Designing a minibinder against a Phycisphaerales hydrogenase maturation protease

The target is a hydrogenase maturation protease from Phycisphaerales.

Target sequence: MKRALIIGFGSEIRGDDAFGPQIAYQLEDLVHPAIQVDTCQGLTPDIALTMSEMDLVIFIDCAVGHEPGVINHKEIHTSDDKSLSMVHFLSPESLMTWCGSLYGKLPEAHVFTVTGKCYEISDSLTDPVQQAVPRVIEQVLNLLDEHGLSNREVLSHA

Starting binder sequence: MRKRRMTREERRRAMEALEALMEIIQEAVSGGEGLTREERREMFEEALKKWKEIYDEMQRYAQ

This is the structural model for those sequences.
């Protein structure tokens, strides 16, 4: 069985920055229990080790942008694109580079983002970001289906 | 009643340690001269263990 990791990251107390964790919490109830679903405030170096054990990794985050609620989906495919500059904070791309360099293999990896509107202390997503939630969930579930990890056909109970 | 929180100096020292360990981690990733992948992996995982101990301790005081 393929192994998959879903990571929703961002601050749970800063408005739309909670998008990643919120999606992860909902997906945890929708996906096969063998799929690992994690949340964190920021990406940490130990994720490079965990990724080396996976076939599929899905990152979910909130991005700064011009139009709130816009969804972006990008496959990160950087097996030969090893960044030599590690002076910035950890990103999904940095973790992919680390994984390939240290472990000699890469999962298929994807990043889903929504453009946020408000980052004030709040436990609520803004309306445009909230409206994006079901669409991002559907896109993630479709990606899992493409890898034979369908929640509707593979799992019923753990 | 009052939970002890990290002092400003304690936080500064912890951050400096995390930064130093991150430099070692980045060295492992870059493939230092004459090191095999296995040696770099060991270097990475040893530094990561120490990094995570400090990181987890900082998270405990933030609560």

All structures and binding effects described here come from computation, and none from measurement.

The first variant makes the edits R40A and E45Q, and it is far inferior to the starting design by the score. Both positions lie in the binder's second helix. R40 hydrogen bonds to the target's S101, including its backbone, and E45 to the target's Y103. A40 only grazes the target's L102, and Q45 holds no lasting contact. Losing these polar anchors probably explains the drop, though the two edits cannot be separated.

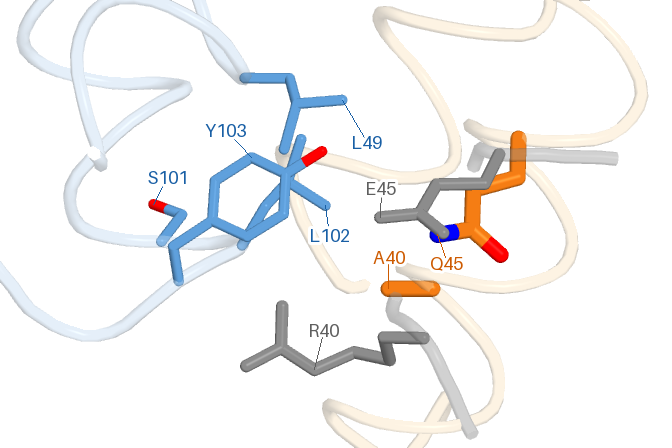
R40A and E45Q near target L49, S101, L102 and Y103, with old side chains in gray, new ones in orange and target residues in blue. In every panel, a dashed line is a polar contact in that particular model; only those that persist from model to model count as bonds in the text.

Q26V with L48Y is far inferior by the score. In the first helix, position 26 trades the target's M86 for its L84 and V87. In the second, Y48 keeps the leucine's contacts with target P45 and D46 and adds a hydrogen bond to D46. However, the binder's W51 and Y55 both lose target T44, and W51 also loses P45. The bulky ring may hold this stretch of helix away from the target, although Q26V could contribute.

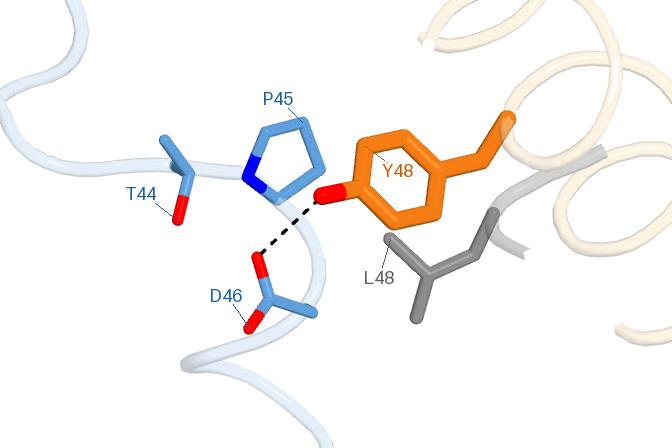
L48Y beside target T44, P45 and D46.

R37K, in the second helix, proves inferior by the score. The arginine hydrogen bonds to the backbone of target S101 and rests against L102, Y103 and G104, where a target helix ends. Lysine only brushes this area and makes no hydrogen bond. Positive charge alone is evidently not enough here.

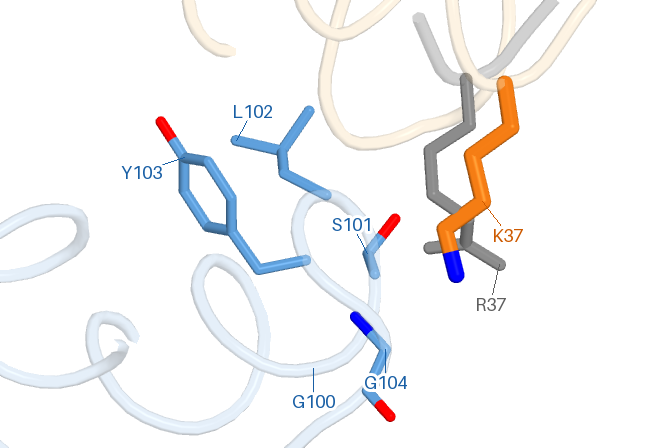
R37K with target G100, S101, L102, Y103 and G104.

Together, L21N and V29A in the first helix are level with the starting design by the score. Position 21 has no regular contact with the target as either residue. A29, like the valine, touches target W98 and L102 and makes a backbone hydrogen bond to S101, so a smaller side chain seems sufficient. The starting design remains the running best.

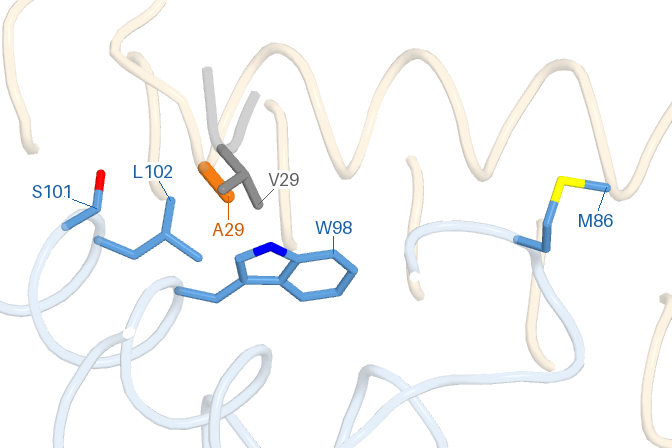
V29A with target M86, W98, S101 and L102.

The variant combining Q26M and F44G is far inferior by the score. In the running best, Q26 touches target M86, and F44, in the second helix, sits against target W98, L102 and Y103. The variant cannot be placed on the target reliably, so its contacts are unknown. Glycine removes a large hydrophobic ring and tends to weaken helices, which makes F44G the likelier cause.

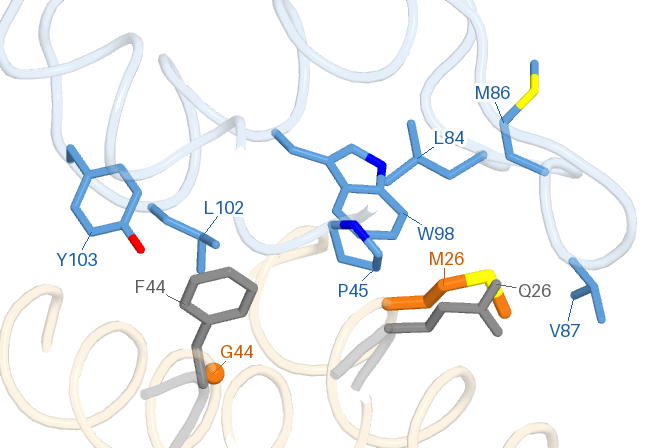
F44G and Q26M with target P45, L84, M86, V87, W98, L102 and Y103.

F44L on its own is far inferior by the score. Again there is no dependable model of the complex. Leucine is hydrophobic and suits a helix, so those properties do not suffice at this position. The patch formed by target W98, L102 and Y103 appears to need the size or flat aromatic face of phenylalanine.

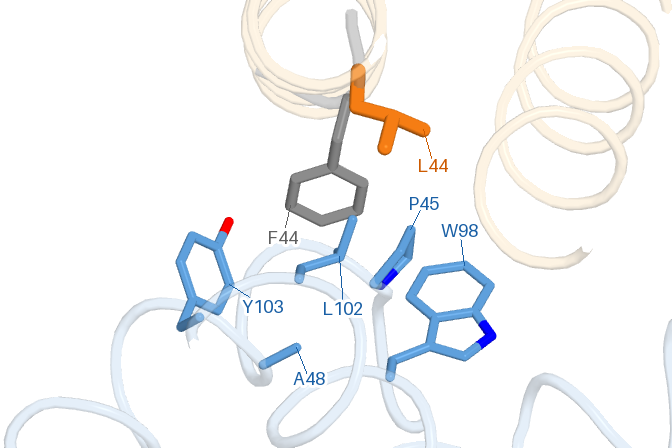
F44L with target P45, A48, W98, L102 and Y103.

E53P is superior by the score and becomes the running best. Position 53, in the second helix, has no lasting contact with the target before or after the edit, while the binder's F44 gains one with target P45. Proline usually strains or bends a helix and might adjust how this one lies, but the contacts do not really explain the gain.

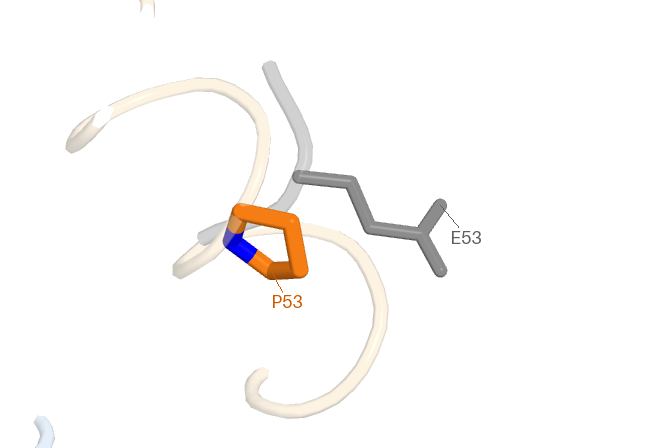
E53P, with no target residue close enough to be drawn.

Adding I25V and R40Q gives a variant that is far inferior to the new running best by the score. I25, in the first helix, spans target P45 and W98, whereas the shorter valine reaches only W98. Q40 loses the arginine's hydrogen bonds to target S101 and just skims L102. The binder's V29 also loses its backbone bond to S101. Both hydrophobic and polar contacts are reduced, and either edit could be responsible.

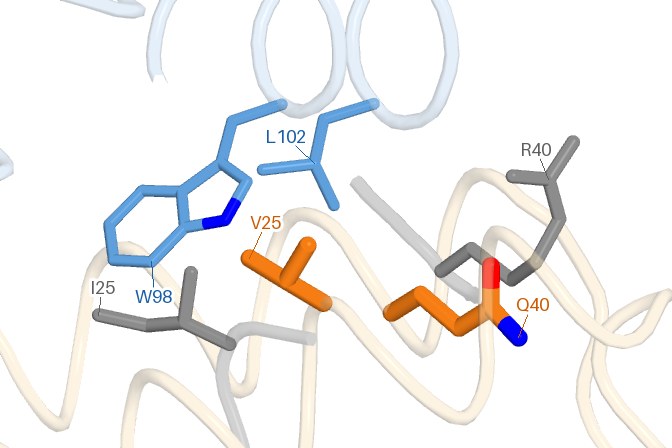
I25V and R40Q near target W98 and L102, with the old binder laid onto the new pose.

R41K with L48A is superior by the score, and both edits join E53P in the running best. In the second helix, K41 lies against target L102 and Y103 without the arginine's hydrogen bond to the L102 backbone. The binder's A48 still touches target P45 and D46. Elsewhere, its R37 stops resting against target L102 and its K52 leaves D46, while M15, L18 and E19 in the first helix all gain the target's loop residue V87. A smaller residue at 48 may let the binder settle toward that loop.

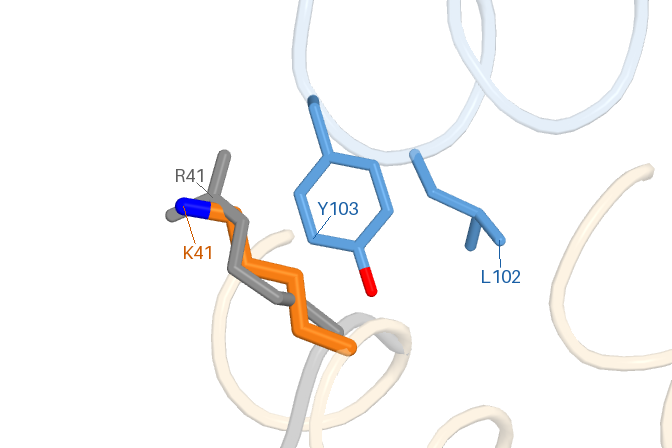
R41K beside target L102 and Y103.

By the score, A28I with R40F is far inferior to this running best. A28, in the first helix, only just reaches target L102, and R40 hydrogen bonds to target S101. No trustworthy binding arrangement emerges for the variant. Phenylalanine's side chain cannot supply those bonds, and isoleucine may crowd the edge of the interface, but neither effect is isolated.

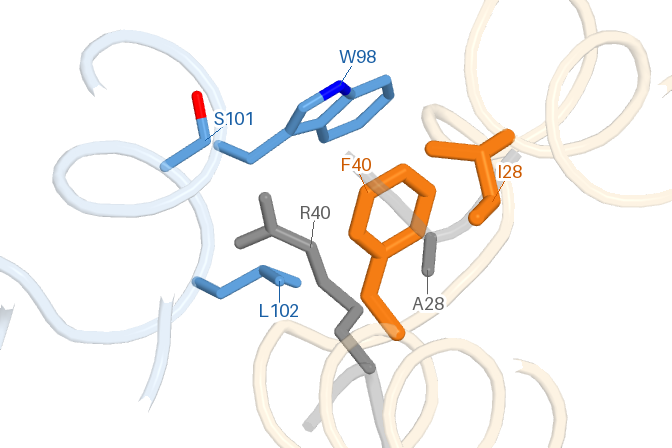
R40F and A28I with target W98, S101 and L102.

A variant with V29A and the reversion A48L is inferior by the score. A29 again preserves the valine's contacts with target W98, S101 and L102. L48 touches target P45 and D46 as alanine does, but the binder's M15, L18 and E19 all lose target V87. Since V29A was tolerated alongside L21N, the returning leucine is the more likely cause.

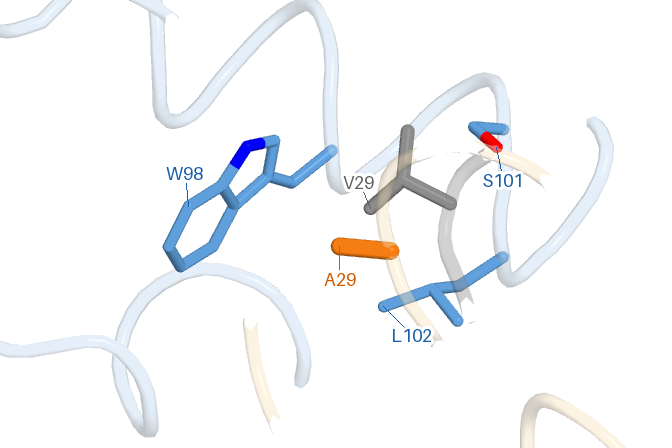
V29A with target W98, S101 and L102.

V29W comes out far inferior by the score. The tryptophan keeps target W98 and the backbone bond to S101, loses L102, and reaches K82 and T97. The binder's M22 and I25 pick up target F89, while its M15, L18 and E19 lose V87. This suggests that the large ring displaces the first helix into a less favorable position, despite the new contacts.

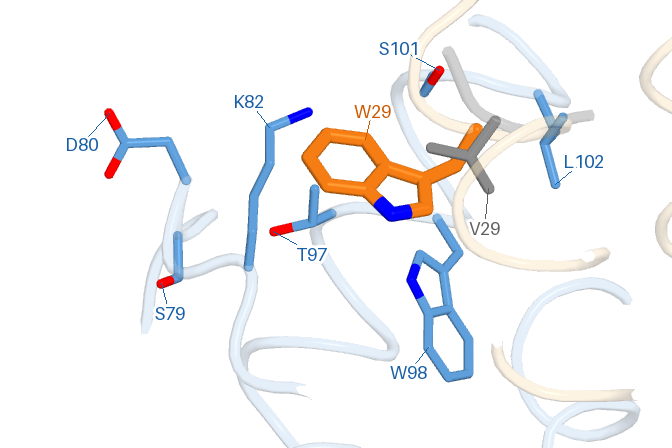
V29W with target S79, D80, K82, T97, W98, S101 and L102.

With I25G and R40K, the design is far inferior by the score. Its placement on the target is too uncertain to read contacts from. Glycine removes the side chain that spans target P45 and W98, and lysine keeps the charge of R40 but lacks the branched group of hydrogen bond donors that arginine offers target S101. Either change could account for the result.

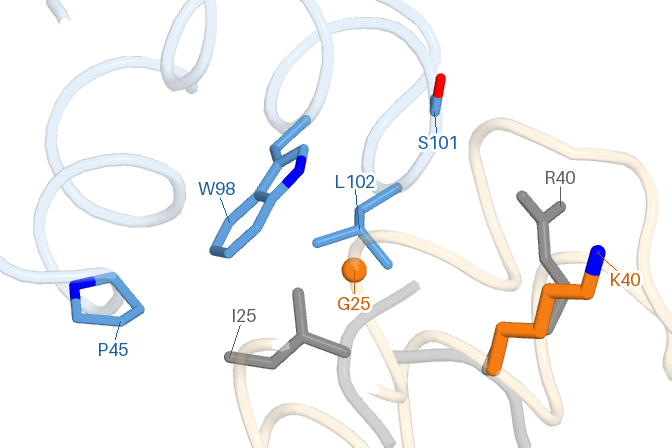
I25G and R40K with target P45, W98, S101 and L102.

R37Q is on a par with the running best by the score and is not carried forward. Both arginine and glutamine hydrogen bond to the backbone of target S101 and L102. Lysine, tried in the starting design, made no such bond, so position 37 appears to depend on a well-placed donor more than on charge.

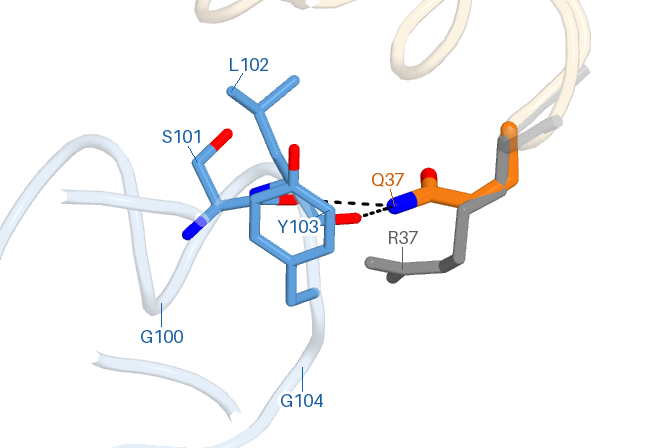
R37Q with target G100, S101, L102, Y103 and G104.

The reversion K41R makes no real difference by the score, and K41 stays. Arginine restores the hydrogen bond to the backbone of target L102 and still lies against Y103, but the bond brings no evident benefit. Either long, basic side chain serves here, which points to L48A as the source of the earlier paired gain.

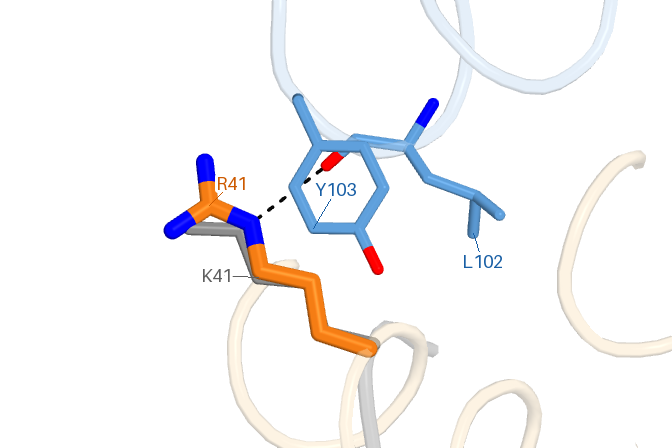
K41R beside target L102 and Y103.

Combining A48R and Q59H yields a variant that is inferior by the score. R48 keeps target P45 and D46 and adds a salt bridge to D46. Near the end of the second helix, Q59 rests against the target's loop residue Q41 and hydrogen bonds to it, whereas histidine hardly reaches it. The salt bridge seems not to make up for the added bulk at 48, the lost bond at 59, or both.

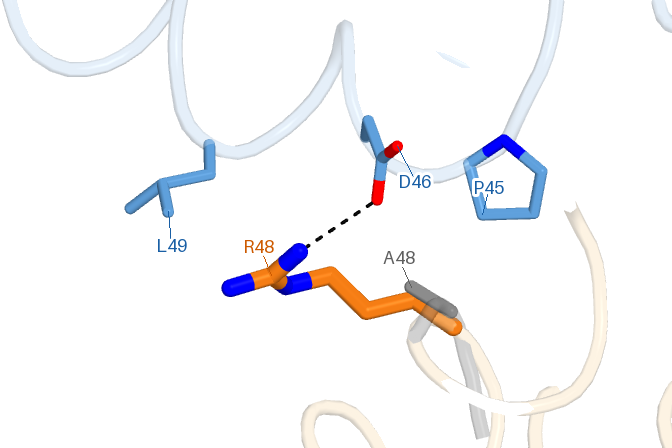
A48R with target P45, D46 and L49.

A48L alone is inferior by the score. Both side chains touch target P45 and D46. With leucine, the binder's M22 gains target P45, R37 gains L102 and K52 gains D46, but M15, L18 and E19 lose V87. This isolates the benefit of alanine at 48 and supports the idea that it acts by changing how the whole binder sits.

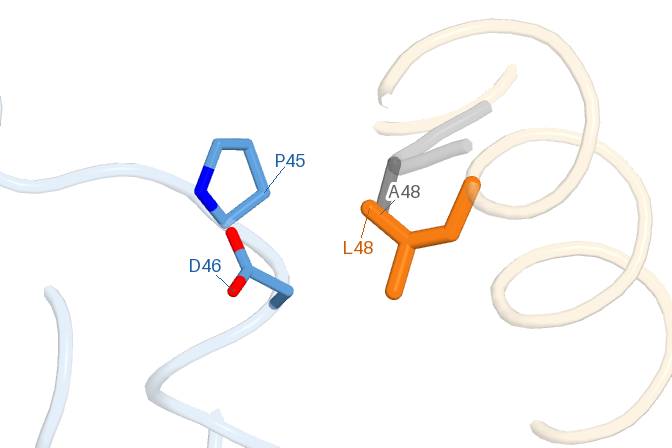
A48L beside target P45 and D46.

The best design overall carries R41K, L48A and E53P. It is far superior to the starting design by the score, and its interface is predicted with confidence.

Final binder sequence: MRKRRMTREERRRAMEALEALMEIIQEAVSGGEGLTREERKEMFEEAAKKWKPIYDEMQRYAQ

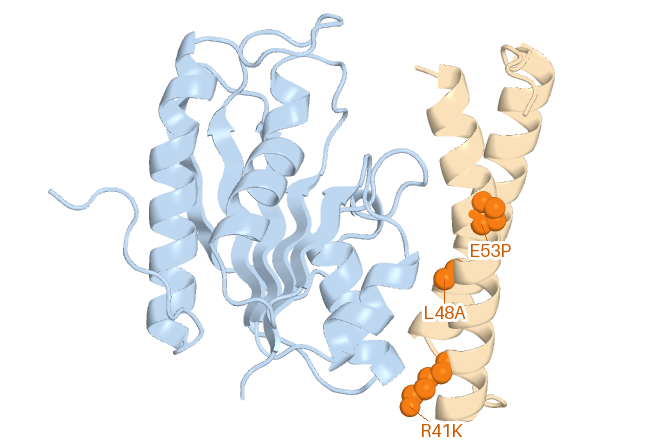
The whole final complex, with the target in pale blue, the binder in pale orange and the side chains that differ from the start as orange spheres.

The predictions favor a binder that covers the target's P45, W98 and L102 with well-fitted hydrophobic side chains. On the binder, that means phenylalanine at 44, where even leucine falls far short, and a small residue at 29, valine or alanine rather than tryptophan. Isoleucine at 25 also looks worth keeping, although it was only ever changed together with R40.

Around the target's S101 to Y103, the predictions favor hydrogen bonds. Every variant lacking the binder's R40 is far inferior, though each carries a second edit. Binder position 37 accepts arginine or glutamine, with lysine disfavored, and position 41 accepts lysine or arginine. The binder's E45 bonds to target Y103 and its Q59 to target Q41, but neither was tested alone.

Opposite the target's P45 and D46, the predictions favor alanine at binder position 48. It goes with contacts from the binder's M15, L18 and E19 to target V87, while W51 and Y55 continue to cover target T44. Proline at binder position 53 is also favored, for reasons the contacts leave open. The changes to avoid are those that shrink F44, strip the hydrogen bonds to target S101, or add bulk at 29 or 48, even when the larger side chain makes a new contact of its own.